# Engineering an antibody Fv against a Rhodobacterales metal-binding protein

The target is a metal-binding protein from Rhodobacterales.

Target sequence: MRPEKGDAVISVCANCEGGVALYEALGALVGDEPLRLVPCMNACAQGGALAIREPGREAYLFGGVSAAMAPDLVTFLRLYRAAPKGRIEDARPMGALRHCLIGRIPA

Starting Fv, numbered sequentially along each chain: VH: QVQLVQSGAEVKKPGASVKVSCKASGYTFTSYFMHWVRQAPGQGLEWMGEIFPSDGDTNYNEKFKSRVTMTRDTSTSTVYMELSSLRSEDTAVYYCARESSRIGLTLWGQGTTVTVSS VL: DIQMTQSPSSLSASVGDRVTITCRASQGIYKFLAWYQQKPGKAPKLLIYSASKLHTGVPSRFSGSGSGTDFTFTISSLQPEDIATYYCQQYFITIWTFGQGTKLEIK

The predicted pose of the binder on its target:
């Protein structure tokens, strides 16, 4: 049984080193959430940049994300859906991804 | 079942506006990007832009950006494309098409013919 | 913007022939290329995505290959119902672009 589909859009920087690999790895793990390659997010300093947004929820920008962190991003999505307004108070379950946060944009 | 049904043919004069509707059924309307593609008589396909129905966020082809507006009504599962300041070269069939993530435009409306004549 | 150039613009072939259409992108798009078929008076129909993957229900005589900038679409044995115009389309970045189309006729 699949959990309720969320309306989050996952955007991966197409031009960052490792971005296409991250897109492919994440695509293998997420359901039918919109997963898009987008032009430069100006956050590529250490590798893949990735943004998650959903209406009524905080948006998150990560940088330095590797394809190996795709499972941590699935964990992020579960926490994000469960959190009021998408605001995650405890990042520890996200593993290495928790160190990649560049910013949050209030809903 | 799963379908996109567009509004009927329109005849307009230069300088007018047209608003084409595209009603979705059989799937979760807010979860998939909707695109608009047009085709002038005897010509190829031209991508006009996209809308994400959940938040109404749009991304337009620069060619149309000053004249196109895409909107949606989540209560009726309908997207709209409005093109203003019509010219004769805007005569075309206008399609809505739903994106399946990582695959492409897998579901198309039947098309709406817009004719612009003086 | 990424321009997509198809070759040839039109061709005629006999039933049973192998038909090849090429598509060139103005910059690298990895494998994020789709092929559409459009029969007269109808909306386009997706045939191939990810350069080489057949969409559900598409006959196996259709195939695609390539990556980067150069892509090929093949019909292994042309059938009468394959009279159509064929379009390539890049979906690597969010301003999507189509090739100009290849009109295929039966001799």
């Amino acid at each position: 049984m699949r959990p309720e589909k969320g309306d989050a859009v996952i955007s991966v920087c197409a031009n960052c080193e490792g971005g296409v690999a991250l897109y492919e790895a994440l695509g293998a793990l997420v359901g039918d959430e919109p997963l898009r390659l987008v032009p430069c997010m100006n956050a590529c300093a250490q590798g893949g940049a990735l943004a998650i947004r959903e209406p009524g929820r905080e948006a998150y920008l990560f940088g330095g994300v590797s394809a190996a962190m795709a499972p941590d991003l699935v964990t992020f999505l579960r926490l994000y859906r469960a959190a009021p307004k998408g605001r995650i108070e405890d990042a520890r379950p996200m593993g290495a991804l928790r160190h990649c946060l560049i910013g949050r944009i209030p809903a | 079942q799963v379908q996109l049904v567009q509004s009927g043919a329109e005849v307009k004069k230069p300088g007018a506006s047209v608003k084409v509707s595209c009603k979705a059924s059989g799937y979760t309307f807010t979860s998939y990007f909707m695109h608009w593609v047009r085709q002038a008589p005897g010509q190829g396909l031209e991508w006009m832009g996209e809308i994400f129905p959940s938040d109404g966020d749009t991304n337009y082809n620069e060619k149309f950006k000053s004249r196109v507006t895409m909107t949606r009504d989540t209560s009726t599962s309908t997207v709209y494309m409005e093109l203003s300041s019509l010219r004769s070269e805007d005569t075309a069939v206008y399609y809505c098409a739903r994106e399946s993530s990582r695959i492409g435009l897998t579901l198309w409306g039947q098309g709406t013919t817009v004719t612009v004549s003086s | 913007d990424i321009q997509m150039t198809q070759s040839p613009s039109s061709l005629s072939a006999s039933v049973g022939d192998r038909v090849t259409i090429t598509c060139r992108a103005s910059q690298g798009i990895y494998k994020f290329l789709a092929w559409y078929q459009q029969k007269p008076g109808k909306a386009p129909k997706l045939l191939i995505y990810s350069a080489s993957k057949l969409h559900t229900g598409v006959p196996s005589r259709f195939s695609g290959s390539g990556s980067g900038t150069d892509f090929t679409f093949t019909i292994s044995s042309l059938q009468p119902e394959d009279i159509a115009t064929y379009y390539c389309q890049q979906y690597f970045i969010t301003i999507w672009t189509f090739g100009q189309g290849t009109k295929l006729e039966i001799k």

All structures and binding outcomes here are a model's predictions, not measurements.

## The second and third heavy-chain loops

The first mutant combines heavy F52→E with heavy S101→P, and predicted affinity falls. Glutamate forms a salt bridge with target R53 but gives up the ring's packing against target V9 and P34. Proline, which cannot donate a hydrogen bond, loses serine's bond to the backbone of target L35. Either loss could outweigh the new charge pair.

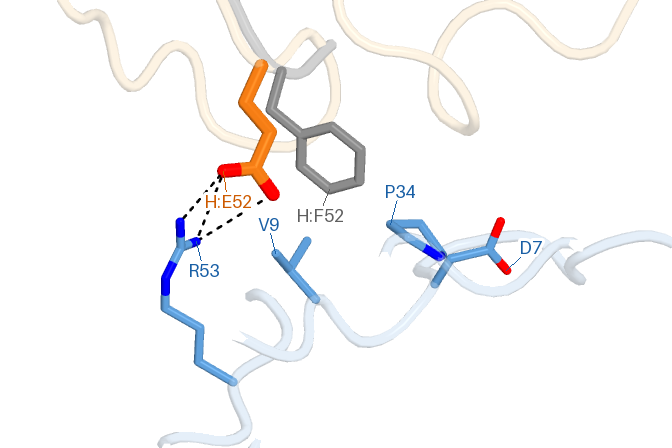
Heavy F52→E beside target D7, V9, P34 and R53, with the old side chain gray, the new one orange and target residues blue. Each close-up shows one of several predicted models, with close polar atoms joined by dashes; a bond that most other predictions lack is treated as absent in the text.

With heavy E99→D and heavy R102→H, the Fv is far less likely to bind, by the model. In the parent sequence, heavy E99 pairs with target R36, while heavy R102 hydrogen-bonds to the backbone of target G31 and E33. Both replacements are shorter and may not reach, although the mutant cannot be placed reliably enough to tell.

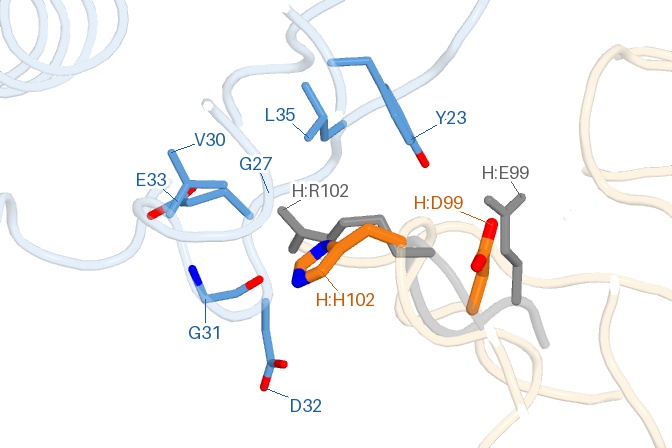
Heavy R102→H and E99→D, with target Y23, G27, V30 to E33 and L35.

Pairing heavy D55→V with light K31→G lowers predicted affinity. These swaps remove the charges that meet target R53 and E24, respectively. Lost electrostatic pairing is a plausible cause, but the modelled complex is uncertain.

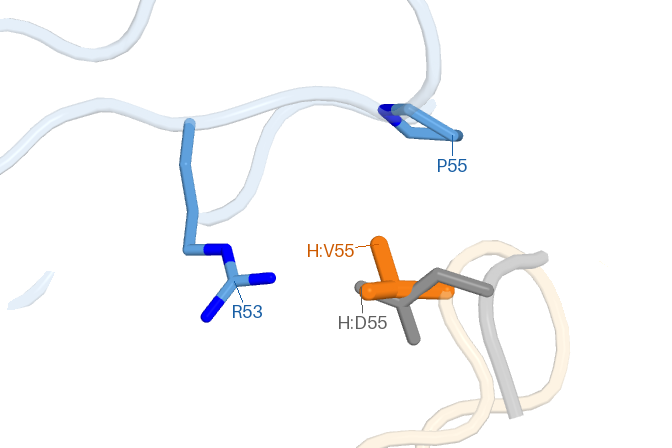
Heavy D55→V near target R53 and P55.

## The surfaces facing target D7, L35 and L37

A mutant carrying heavy T28→K and light F32→Y is expected to be a stronger binder. Threonine makes no consistent contact, whereas the longer, positive lysine forms a salt bridge with target D7, which also gains a hydrogen bond from heavy T30. Tyrosine preserves the ring's contacts with target V20, Y23 and L37 and adds a hydrogen bond to target E24. Either swap may supply the gain, and both enter the parent sequence.

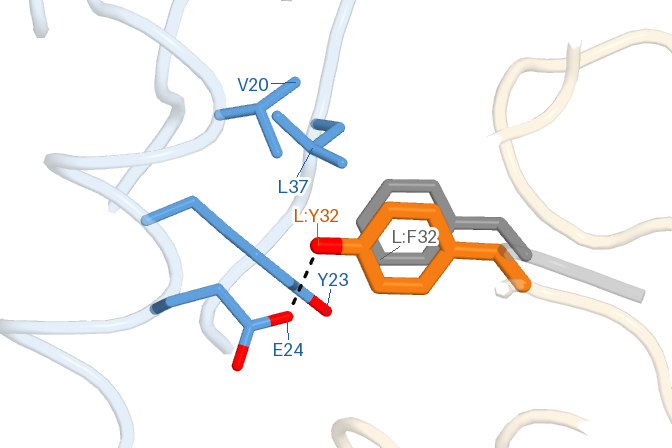
Light F32→Y among target V20, Y23, E24 and L37.

Heavy D55→S together with heavy R102→I makes predicted affinity fall sharply. Serine lacks the charge that pairs with target R53, and isoleucine's side chain cannot replace arginine's hydrogen bonds to the backbone of target G27, G31 and E33. The model finds no dependable arrangement, so this explanation rests on the old contacts.

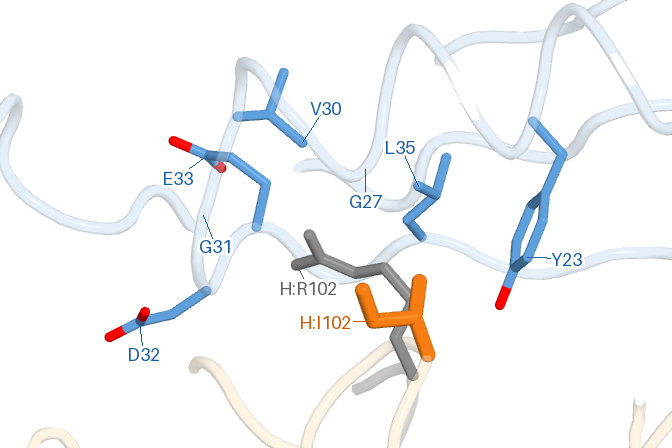
Heavy R102→I beside target Y23, G27, V30 to E33 and L35.

Light F92→I, made alone, gives an Fv expected to be a weaker binder. Phenylalanine in this third light-chain loop lies against target A14 and L37, while isoleucine only grazes the latter. Neighbouring light I93 picks up target P39, apparently too little to replace the broad ring.

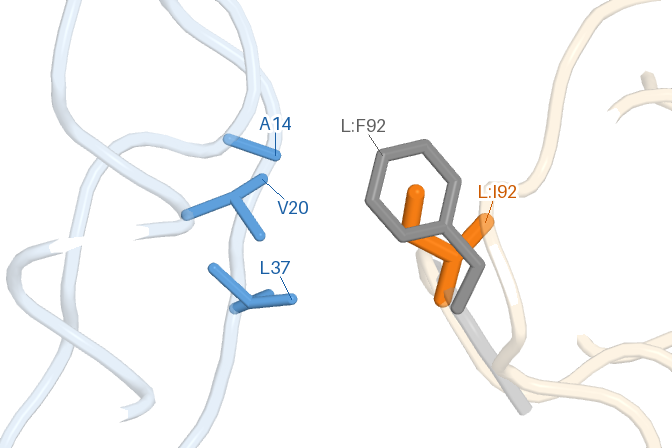
Light F92→I with target A14, V20 and L37.

After heavy S31→T, predicted affinity is essentially unchanged. Serine touches target K5 and hydrogen-bonds to target D7; threonine rests against both without that bond. Added packing may offset the lost polar contact. The parent sequence keeps serine.

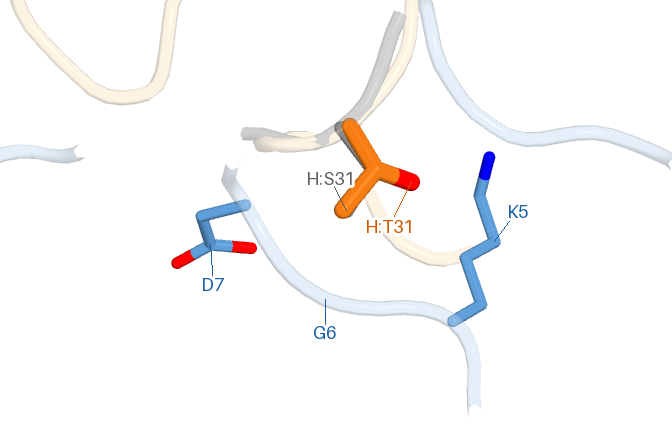
Heavy S31→T next to target K5, G6 and D7.

## The rings over target V9

Heavy F33→L leaves the Fv much less likely to bind, by the model. Phenylalanine spans target V9 and R36, both in strands, but leucine retains only R36. Heavy S54 also loses contact with target D7. This isolated swap suggests that hydrophobicity is insufficient here without the ring's size or flat shape.

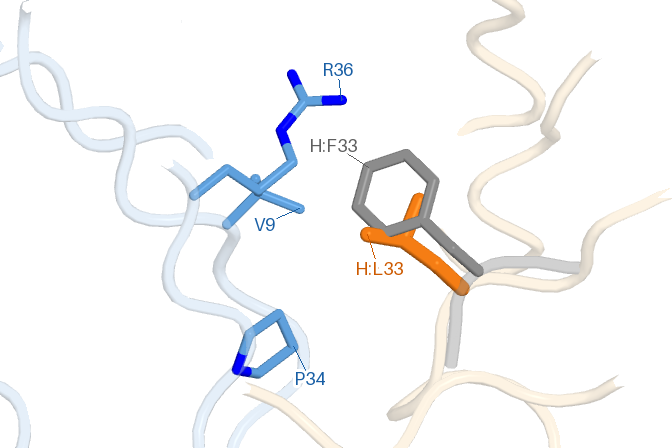
Heavy F33→L against target V9, P34 and R36.

The swap heavy F52→T reduces predicted affinity. Threonine hydrogen-bonds to target R36 but no longer covers target D7, V9 and P34. Elsewhere, heavy S31 and S54 lose contacts with target D7, and heavy E99 loses its salt bridge to target R36. A large ring may therefore help keep the surrounding contacts aligned.

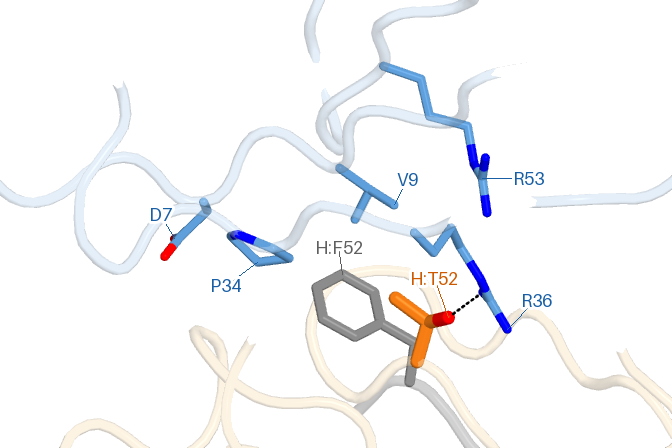
Heavy F52→T with target D7, V9, P34, R36 and R53.

When heavy F52→Y accompanies heavy R102→L, the expected result is a weaker binder. Tyrosine stays on target V9 and P34 and adds a hydrogen bond to the backbone of target D7. Leucine preserves arginine's packing against target Y23, G27 and L35 but none of its backbone hydrogen bonds. That loss seems the likelier cause, though the pair does not isolate it.

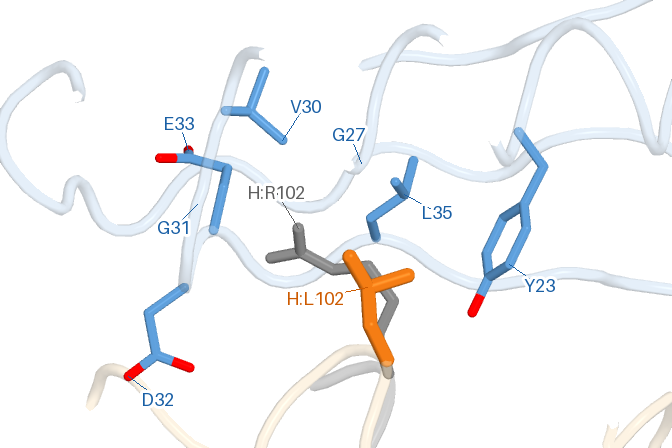
Heavy R102→L alongside target Y23, G27, V30 to E33 and L35.

## The third light-chain loop and the heavy-chain loops

With light I93→T, predicted affinity rises. Isoleucine only brushes target A14 and L37, whereas threonine settles against target V38, as does neighbouring light T94. The smaller, still branched side chain may let the loop fit this strand more closely. The swap joins the parent sequence.

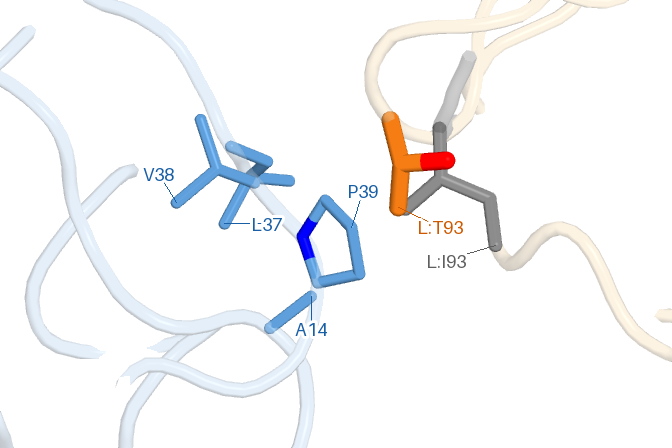
Light I93→T near target A14, L37, V38 and P39.

Combining heavy Y32→H with heavy F52→Y makes the Fv more likely to bind, by the model. Heavy position 32 remains marginal, exchanging a faint contact with target D32 for one with target K5. Heavy Y52 keeps the ring on target V9 and P34 and bonds to the backbone of target D7, a residue to which heavy S54 now also hydrogen-bonds. The contacts point toward the new hydroxyl, but histidine may contribute too. Both swaps are carried forward.

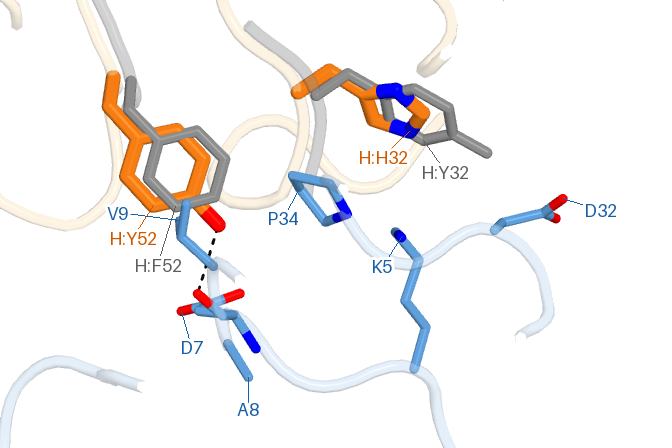
Heavy F52→Y and Y32→H, with target K5, D7, A8, V9, D32 and P34.

Heavy S31→L plus light T93→E brings a large fall in predicted affinity. Leucine gives up serine's hydrogen bonds to target G6 and D7 and touches target D32 instead. Glutamate bonds to target N15 but leaves target L37, V38 and P39, which threonine contacts in the current parent sequence. Heavy S101 also loses its bond to the backbone of target E33. Each swap plausibly mismatches its site, putting hydrocarbon among polar groups or charge against a nonpolar patch.

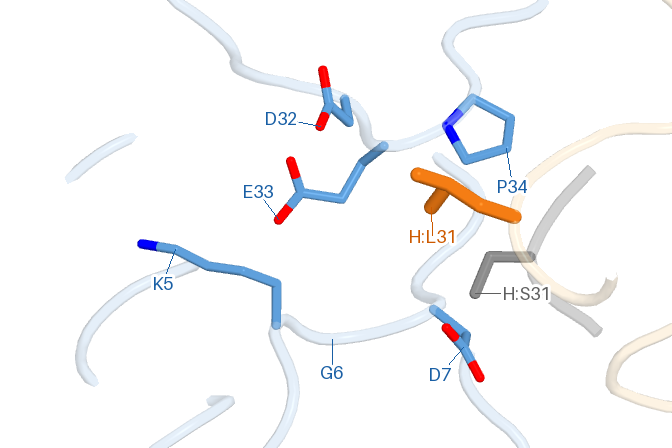
Heavy S31→L with target K5 to D7 and D32 to P34.

The mutant with heavy E99→V and light T93→S is expected to be a much weaker binder. Neither new residue holds a consistent target contact. Valine cannot form the salt bridge with target R36, and serine lacks the methyl group that may help threonine fit target L37 to P39. Heavy R102 also loses its bond to the backbone of target E33. The cost cannot be divided between the swaps.

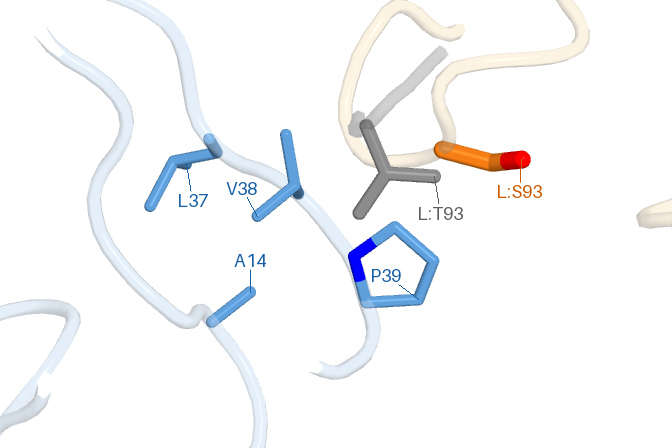
Light T93→S beside target A14, L37, V38 and P39.

Making heavy F33→M and light F92→S together renders binding far less likely, by the model. One swap removes the ring over target V9, P34 and R36, and the other removes the ring over target A14 and L37. Flexible methionine and small, polar serine probably fill these spaces poorly, but no trustworthy complex emerges to show it.

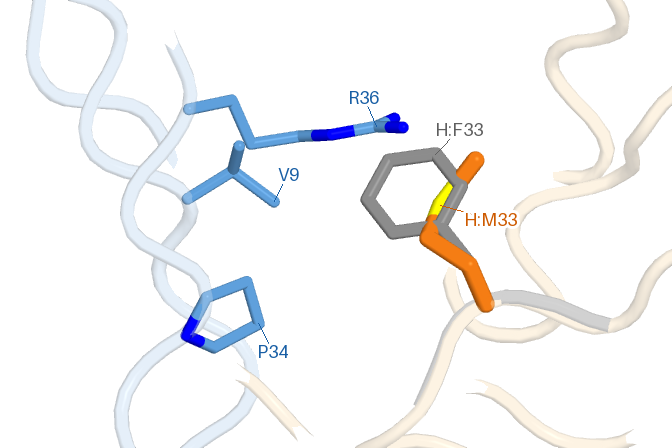
Heavy F33→M, with the mutant laid onto the parent sequence's pose, near target V9, P34 and R36.

## The acidic side chains at target R53

Heavy D57→A leaves the Fv about as likely to bind as before, by the model. Aspartate forms a salt bridge with target R53, which alanine scarcely reaches. Heavy D55 also pairs with that arginine in the parent sequence, perhaps making this bridge dispensable. The swap is not retained.

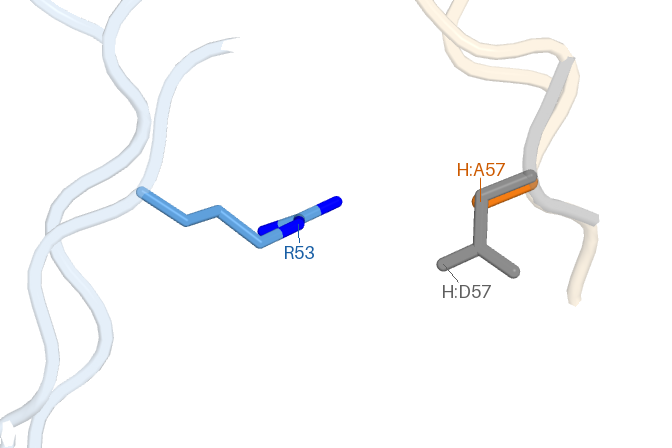
Heavy D57→A facing target R53.

## The interface as a whole

The best design carries heavy T28→K, Y32→H and F52→Y with light F32→Y and I93→T. It is expected to be a much stronger binder than the starting Fv, and its interface is modelled with confidence.

Final Fv: VH: QVQLVQSGAEVKKPGASVKVSCKASGYKFTSHFMHWVRQAPGQGLEWMGEIYPSDGDTNYNEKFKSRVTMTRDTSTSTVYMELSSLRSEDTAVYYCARESSRIGLTLWGQGTTVTVSS VL: DIQMTQSPSSLSASVGDRVTITCRASQGIYKYLAWYQQKPGKAPKLLIYSASKLHTGVPSRFSGSGSGTDFTFTISSLQPEDIATYYCQQYFTTIWTFGQGTKLEIK

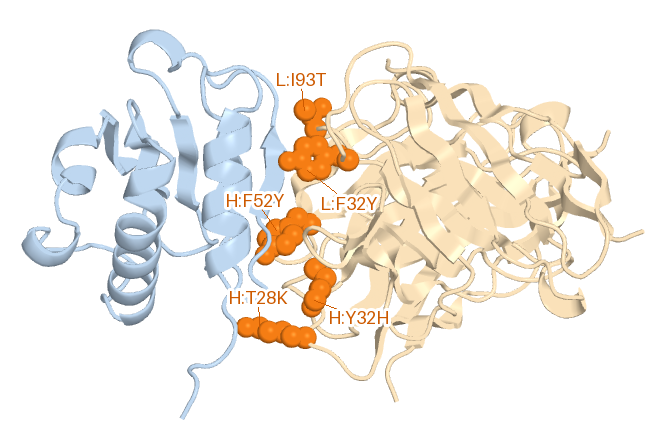
The whole final complex, with the target pale blue, the Fv pale orange and side chains that differ from the start as orange spheres.

The predictions favor aromatic rings over the target's nonpolar patches: heavy F33 and Y52 at target V9 and P34, light F92 at target A14 and L37, and light Y32 at target V20, Y23 and L37. Single swaps support the rings at heavy 33, heavy 52 and light 92, with the largest penalty at heavy 33. Tyrosine appears suitable where a polar partner lies nearby, although each such gain comes with a second swap. At light 93, compact threonine is preferred against target L37 to P39.

Around these rings, the favored design supplies matching charges and hydrogen bonds. Heavy K28 and the hydroxyl-bearing heavy T30, S31, Y52 and S54 surround target D7. Acidic heavy E50 and E99 meet target R36, heavy D55 meets target R53, and basic light K31 meets target E24. Heavy S101 and the long donor side chain of heavy R102 engage the target backbone between G27 and L35. Support for these polar positions comes mainly from modelled contacts and paired swaps.

The predictions argue against replacing the contacting rings with nonaromatic side chains, and every mutant that replaces heavy D55, E99 or R102 is expected to bind more weakly. Threonine at heavy 31 and alanine at heavy 57 are tolerated. Overall, the model favors adding polar contacts while preserving the existing packing, and disfavors trading that packing away for a new hydrogen bond or salt bridge.